Side-chain substitutions in a minibinder against a DUF2513 domain-containing protein

The target, a DUF2513 domain-containing protein from the Terrabacteria group: MELKHECVREVLLVIEKEHTLHGTLENAVFENNISEFSNEDIEYCLRLLNNAKYLTAEFTMDGYIVYGMTFEGHSLLDSIRNNTVWEETQDRVKRFGSISIPVLQQLASSISKKLLGLE

The starting minibinder, 85 residues long: SELERAEDELVANMAAHNHNAARAKLRRKSRVKLQRELAADPGDKGVQQELRETIAQVGQFEAAVVALKPIVDALKRRVAILRGN

Predicted complex (target, then binder):
């Protein structure tokens, strides 16, 4: 399965919007809020984000539960949420094909710093 | 402070309660599906084993919810007292 970076961004935005301190997010929360990607694409993104420790979740053959974002997950979302930063990040990624989420975050952070005049 | 510690403990136990409730709900769905599969092929030893494991998990998570409810209720009362209510 291909990791779709726009799906990564969308699932993190849904978690931020829908998560409550005591709550959990099941399949329907993502599937009802994200129409641009298949349910399989959504689950794949969530599995990779969980494996990389950007969120905590549990997966079964019959569904999944997302418990919330980690500190690292919030940092990732913050680096990619801005549309200008995101568009520039995606333009650069096209030259390299598929890259890992940590590398994506580093690139988005670098672009964000440059746009803010910090570099 | 004692109030901050009580509030943190309440948050942790409410989260644990809700996590176990969500796990139980998901596994109850799996149990129904496996029961149907076993009815269609009663001799399927793989489905038999998976059903036994799923029943045990539902029991475990439901027991946790039952145990956590009074703990959460007591913590809610304690936090209310510490806030002066």
């Amino acid at each position: 399965m291909e990791l779709k970076h726009e799906c990564v961004r969308e699932v993190l935005l849904v978690i931020e919007k829908e998560h409550t301190l005591h709550g959990t997010l099941e399949n329907a929360v993502f599937e009802n809020n994200i129409s641009e990607f298949s349910n399989e694409d959504i689950e794949y993104c969530l599995r990779l984000l969980n494996n990389a420790k950007y969120l905590t979740a549990e997966f079964t053959m019959d569904g999944y539960i997302v418990y919330g974002m980690t500190f690292e997950g919030h940092s990732l979302l913050d680096s990619i949420r801005n549309n200008t930063v995101w568009e520039e990040t995606q333009d650069r990624v096209k030259r390299f094909g598929s890259i890992s989420i940590p590398v994506l975050q580093q690139l988005a952070s670098s672009i964000s710093k440059k746009l803010l005049g910090l570099e | 402070s004692e109030l901050e510690r009580a509030e943190d403990e309440l948050v942790a136990n409410m989260a644990a309660h809700n996590h176990n409730a969500a796990r139980a709900k998901l596994r109850r769905k799996s149990r129904v599906k496996l029961q149907r599969e076993l009815a269609a092929d009663p001799g399927d030893k793989g489905v038999q084993q998976e059903l036994r494991e799923t029943i045990a998990q539902v029991g475990q998570f439901e027991a946790a919810v039952v145990a956590l409810k009074p703990i959460v209720d007591a913590l809610k009362r304690r936090v209310a007292i510490l806030r002066g209510n």

The site combined target loop residues (L21 to T24, E26, M61, D62) with strand residues (E58, T60, G63 to I65, Y67). The binder laid its first helix across them, from V11 beside target L21 and H22 to K33 beside target D62. Nothing here was measured: the structures were predicted, and every binding outcome was inferred from them. All substitutions were in the binder, on that helix unless noted.

1. The first candidate was L26→Q, replacing a leucine that rested against target T60, G63 and I65. Interaction with the target was predicted to be strongly disfavoured relative to the starting design, which stayed the running best. No reliable bound structure emerged. Glutamine is close to leucine in size, so the likely problem was burying a polar amide against a largely nonpolar patch.

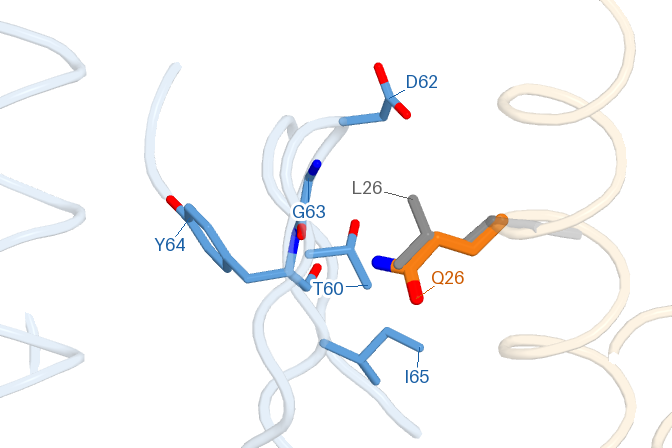
L26→Q overlaid on the earlier pose near target T60, G63 and I65, with the old side chain gray, the new one orange and target residues blue. Throughout, dashed lines are the polar contacts of just the one model drawn; a bond that most other predictions lack is treated as absent in the text.

2. A22→W changed an alanine that sat against target T24 and I65. The modelled grip loosened greatly, and the binder could not be placed with confidence. Alanine fits where a helix runs close to its partner, and there was probably no room for an indole ring.

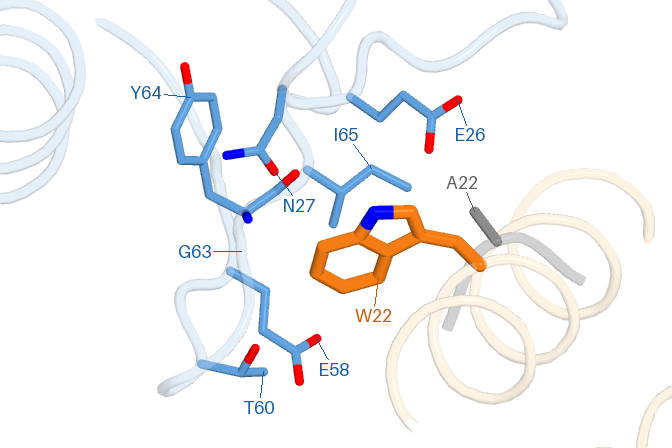
A22→W with target E26, E58, T60 and I65.

3. R23→T and S30→D came together. R23 had formed a salt bridge with target E58 and a hydrogen bond with Y67, while S30 had hydrogen-bonded to target D62. This candidate was predicted to bind far less avidly than the running best, and its pose was uncertain. Losing the arginine's charge and reach could have hurt, as could setting one carboxylate beside another.

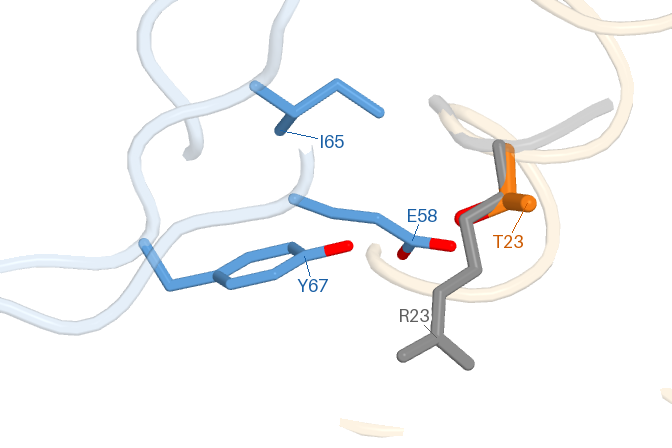
R23→T overlaid on the earlier pose, with target E58, I65 and Y67.

4. S1→G was paired with A15→I. S1 lay in a loop without lasting target contact, and A15 only grazed target H22. The result was a much stronger predicted binder, and it became the running best with both substitutions carried forward. I15 now leaned against target H22, while G1 stayed out of the interface. A larger hydrophobic side chain filling space beside the ring seemed the likelier explanation, although neither change was tested alone.

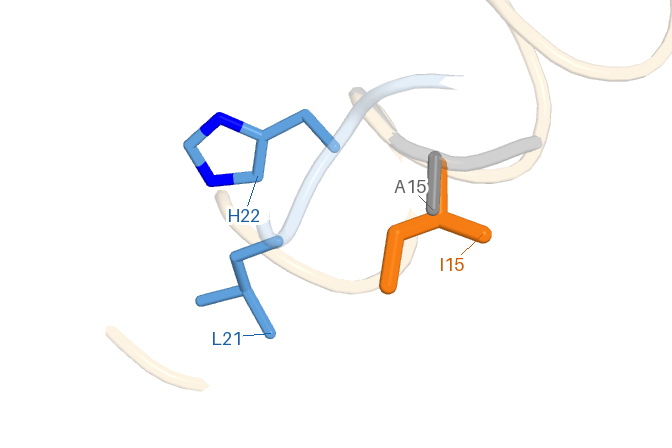
A15→I beside target L21 and H22.

5. N18→H and H19→R altered neighbouring residues. In the running best, N18 hydrogen-bonded to the backbone of target H22, and H19 lay against target Y67. Computed binding came out far looser, with no dependable pose. Histidine may have missed the geometry of the backbone bond, or arginine may have fitted poorly against the tyrosine; the pair left that unresolved.

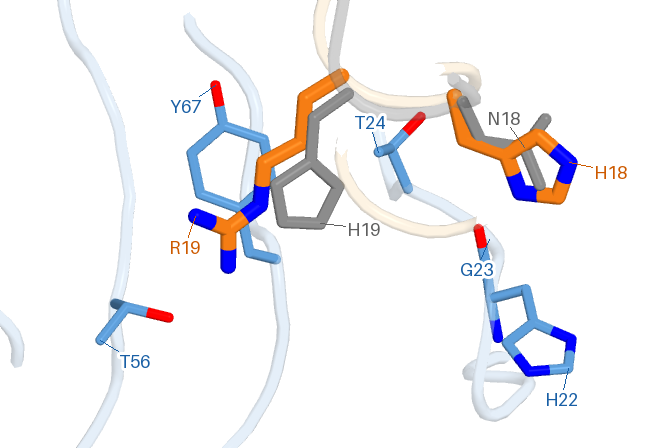
N18→H and H19→R with target H22, G23, T24 and Y67.

6. M14→S shortened a side chain that lay against target H22. Interaction was predicted to be disfavoured compared with the running best. Serine still touched H22, so no lost partner explained the drop. Presumably a small polar group covered the ring less well than a long, nonpolar methionine.

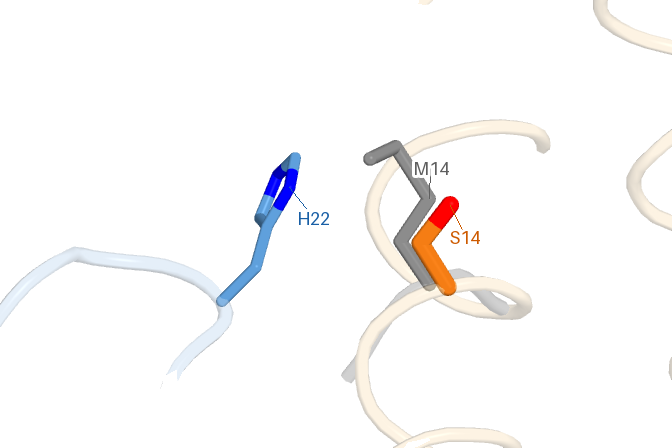
M14→S next to target H22.

7. R27→K exchanged one positive residue for another where the running best had a salt bridge to target E58. The predicted hold on the target weakened sharply, and no trustworthy complex was obtained. Charge alone apparently did not suffice. Arginine reaches farther than lysine, and its flat guanidinium group can engage both oxygens of a carboxylate.

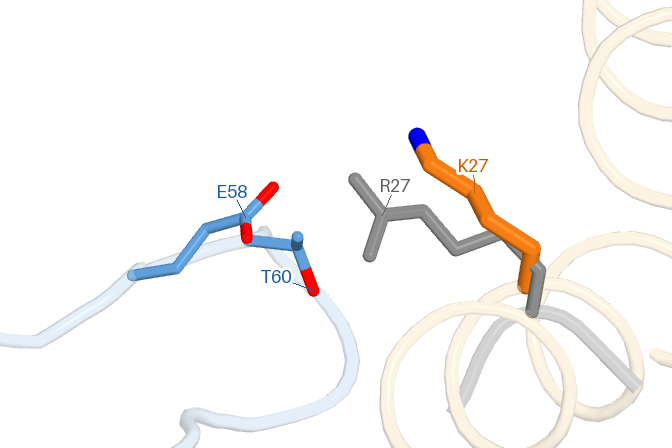
R27→K with target E58 and T60.

8. K25→H replaced the lysine that formed a salt bridge with target E26. The candidate was expected to bind much less avidly than the running best. Its placement was too uncertain to read contacts from, but histidine is shorter and mostly uncharged at neutral pH, so it probably could not sustain the ion pair.

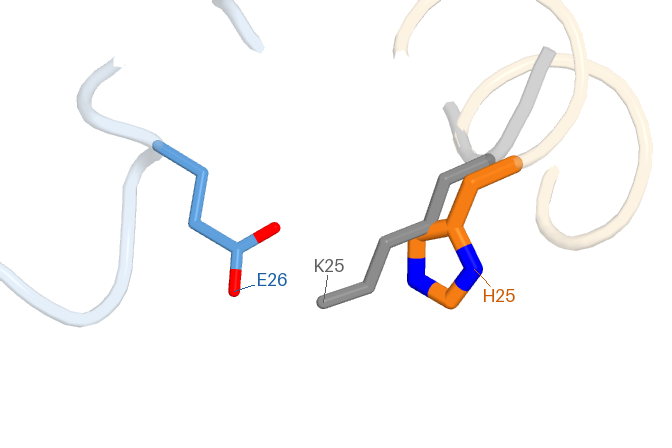
K25→H overlaid on the earlier pose, beside target E26.

9. L26→Q was tried again, now with G1 and I15 present and the leucine still seated on target T60, G63 and I65. It was a far weaker predicted binder than the running best and again lacked a credible pose. The earlier gain apparently could not make up for a polar residue on this patch.

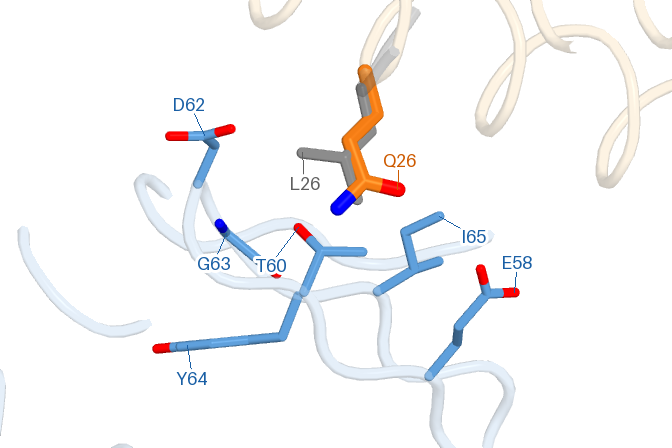
L26→Q overlaid on the earlier pose, among target E58, T60, G63 and I65.

10. G1→S restored the original residue at a loop position outside the interface, while M14→E replaced the methionine against target H22. Predicted binding was on par with the running best, and neither substitution was kept. E14 stayed against H22 and added a hydrogen bond to it, which may have offset the loss of methionine's nonpolar surface. The result also suggested, without proving it, that position 1 had mattered little in candidate 4.

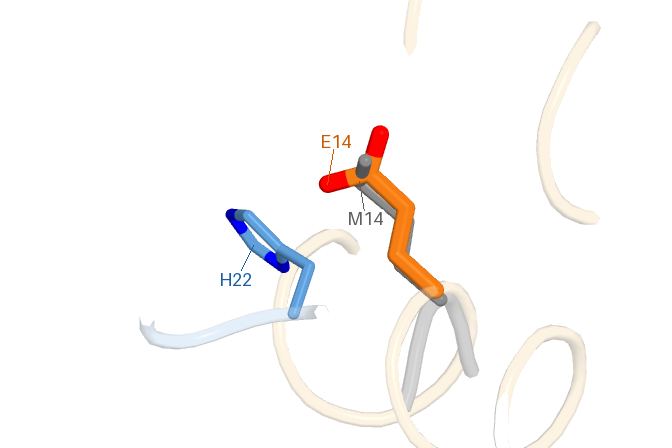
M14→E beside target H22.

11. H19→N and S30→H were combined. H19 had rested on target Y67, and S30 had nestled against target D62 and hydrogen-bonded to it. The modelled interaction was heavily disfavoured, leaving no well-defined bound arrangement. Asparagine may have offered the tyrosine too little surface, histidine may have crowded the aspartate, or both.

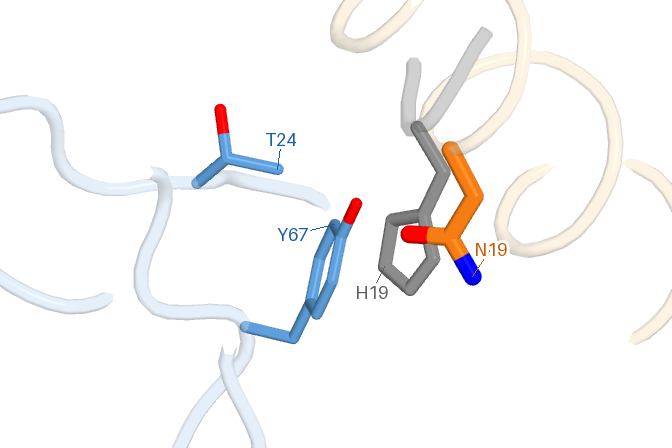
H19→N overlaid on the earlier pose, with target T24 and Y67.

12. S30→K changed only the serine that hydrogen-bonded to target D62. The computed grip became far looser, and the binder found no convincing position. Lysine complements aspartate in charge, but the serine was already in close contact, so a long side chain probably overshot or crowded its partner.

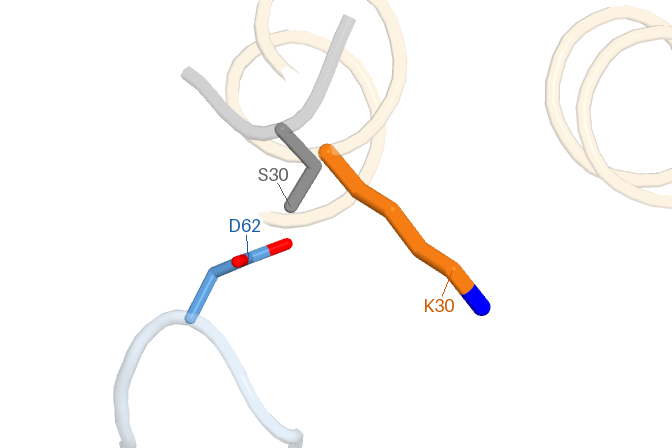
S30→K next to target D62.

13. V11→M lengthened a residue that touched target L21 in the running best. The candidate was predicted to bind about as well, and it was not carried forward. M11 reached both L21 and H22 of the target, and binder N18 gained a hydrogen bond to target H22. Why these added contacts brought no clear benefit was not evident.

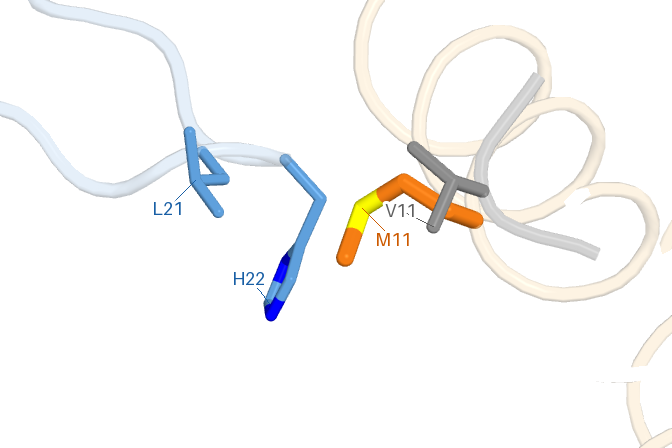
V11→M with target L21 and H22.

14. M14→Q put an amide in place of the methionine lying against target H22. This gave a weaker predicted binder than the running best. Glutamine kept the contact but lacked the hydrogen bond seen with glutamate. Taken with serine, this suggested that a polar residue here carried a cost unless it bonded to the histidine.

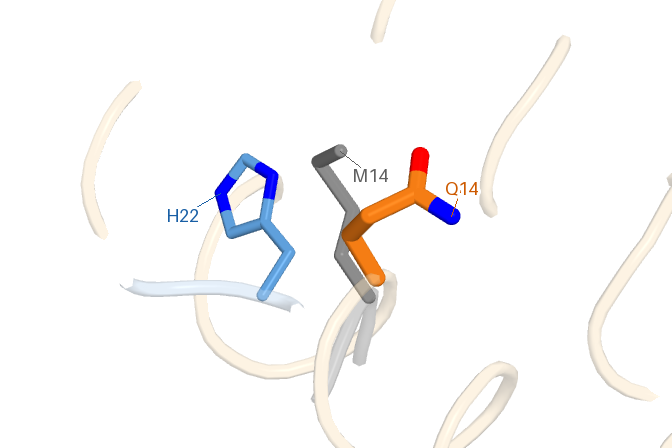
M14→Q beside target H22.

15. S30→A removed the hydroxyl from the serine that hydrogen-bonded to target D62. Binding was computed to be far looser than in the running best, and the pose was unreliable. Alanine is small and suits a helix, so crowding was an unlikely cause. With the lysine result, this pointed to a need for both small size and a hydrogen-bond donor.

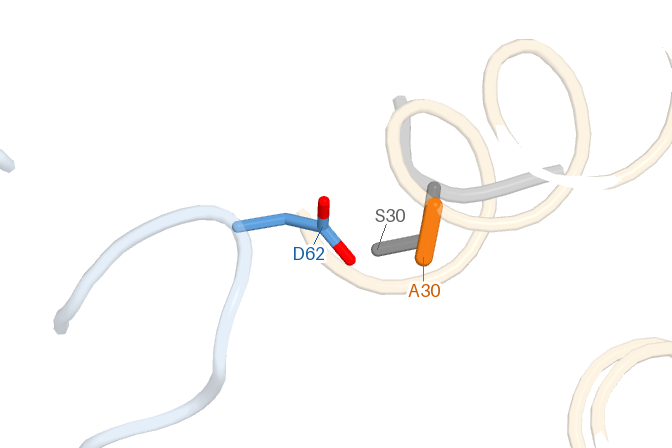
S30→A with target D62.

16. R27→N placed a short, neutral residue where arginine had paired with target E58. Interaction was predicted to be strongly disfavoured, and the complex could not be modelled with confidence. Asparagine lacks both the charge and the reach, and since lysine had also fared badly, arginine's length and head group seemed to be what counted.

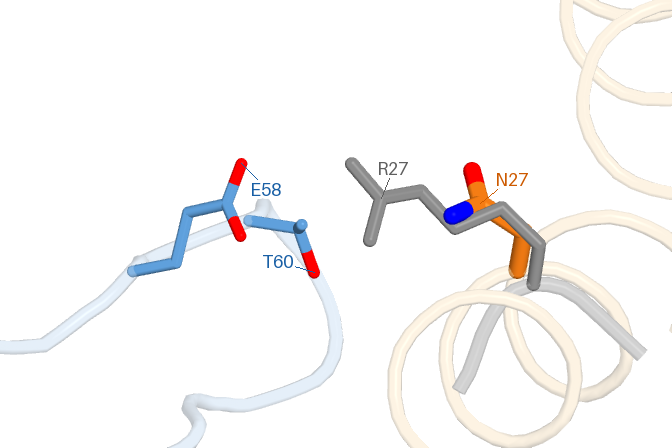
R27→N near target E58 and T60.

17. K33→R replaced a lysine that formed a salt bridge with target D62. The predicted grip tightened, and this candidate became the running best. R33 kept the salt bridge and also lay against target M61 and D62, while binder L26 gained contact with target D62. The broader guanidinium group probably let one side chain pair with the charge and cover more of the loop.

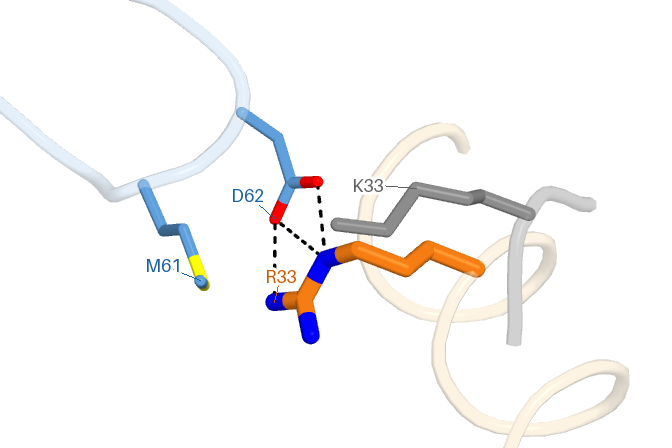
K33→R with target M61 and D62.

18. V11→D, made with R33 in place, put a carboxylate where valine had touched target L21. The candidate was expected to bind more avidly than the running best and took its place. D11 gave up L21 to sit against target H22 and hydrogen-bond to it. Methionine had also reached H22 without a clear gain, so the direct polar bond was the likelier source of the improvement.

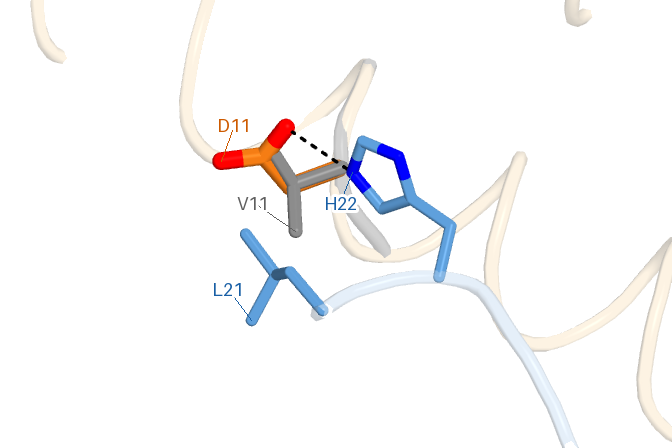
V11→D beside target L21 and H22.

The best design overall was candidate 18, carrying S1→G, V11→D, A15→I and K33→R. It was predicted to bind far better than the start, with a confidently modelled interface.

Its sequence: GELERAEDELDANMIAHNHNAARAKLRRKSRVRLQRELAADPGDKGVQQELRETIAQVGQFEAAVVALKPIVDALKRRVAILRGN

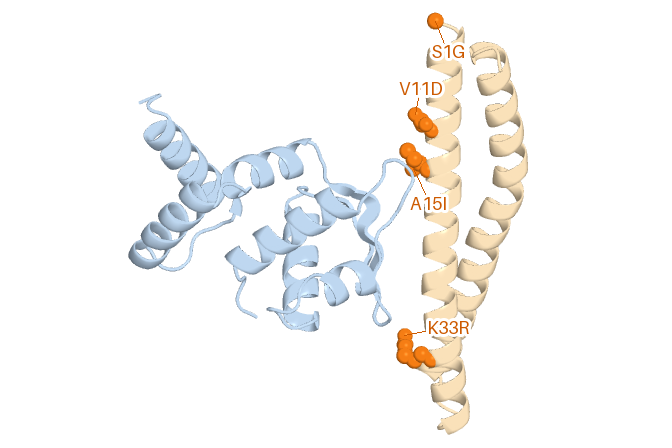
The whole final complex, with the target pale blue, the binder pale orange and side chains that differ from the start as orange spheres.

The predictions favoured a helix that surrounded target H22 with both polar and nonpolar groups: binder D11 hydrogen-bonding to it, M14 and I15 lying against it, and N18 bonding to its backbone. This end tolerated some variation, although serine or glutamine at position 14 weakened predicted binding. In the middle, the preference was for a small residue at binder position 22 against target T24 and I65, and a hydrophobic leucine at 26 over target T60, G63 and I65.

The target's acidic residues were best met by binder K25 at target E26, R23 and R27 at target E58, and S30 and R33 at target D62. Binder N18, H19 (against target T24 and Y67) and R23 looked worth keeping, though each was changed only alongside another substitution. The predictions argued against bulk at binder position 22, histidine at 25, a polar amide at 26, shortening R27 even to lysine, and either enlarging S30 or removing its hydroxyl.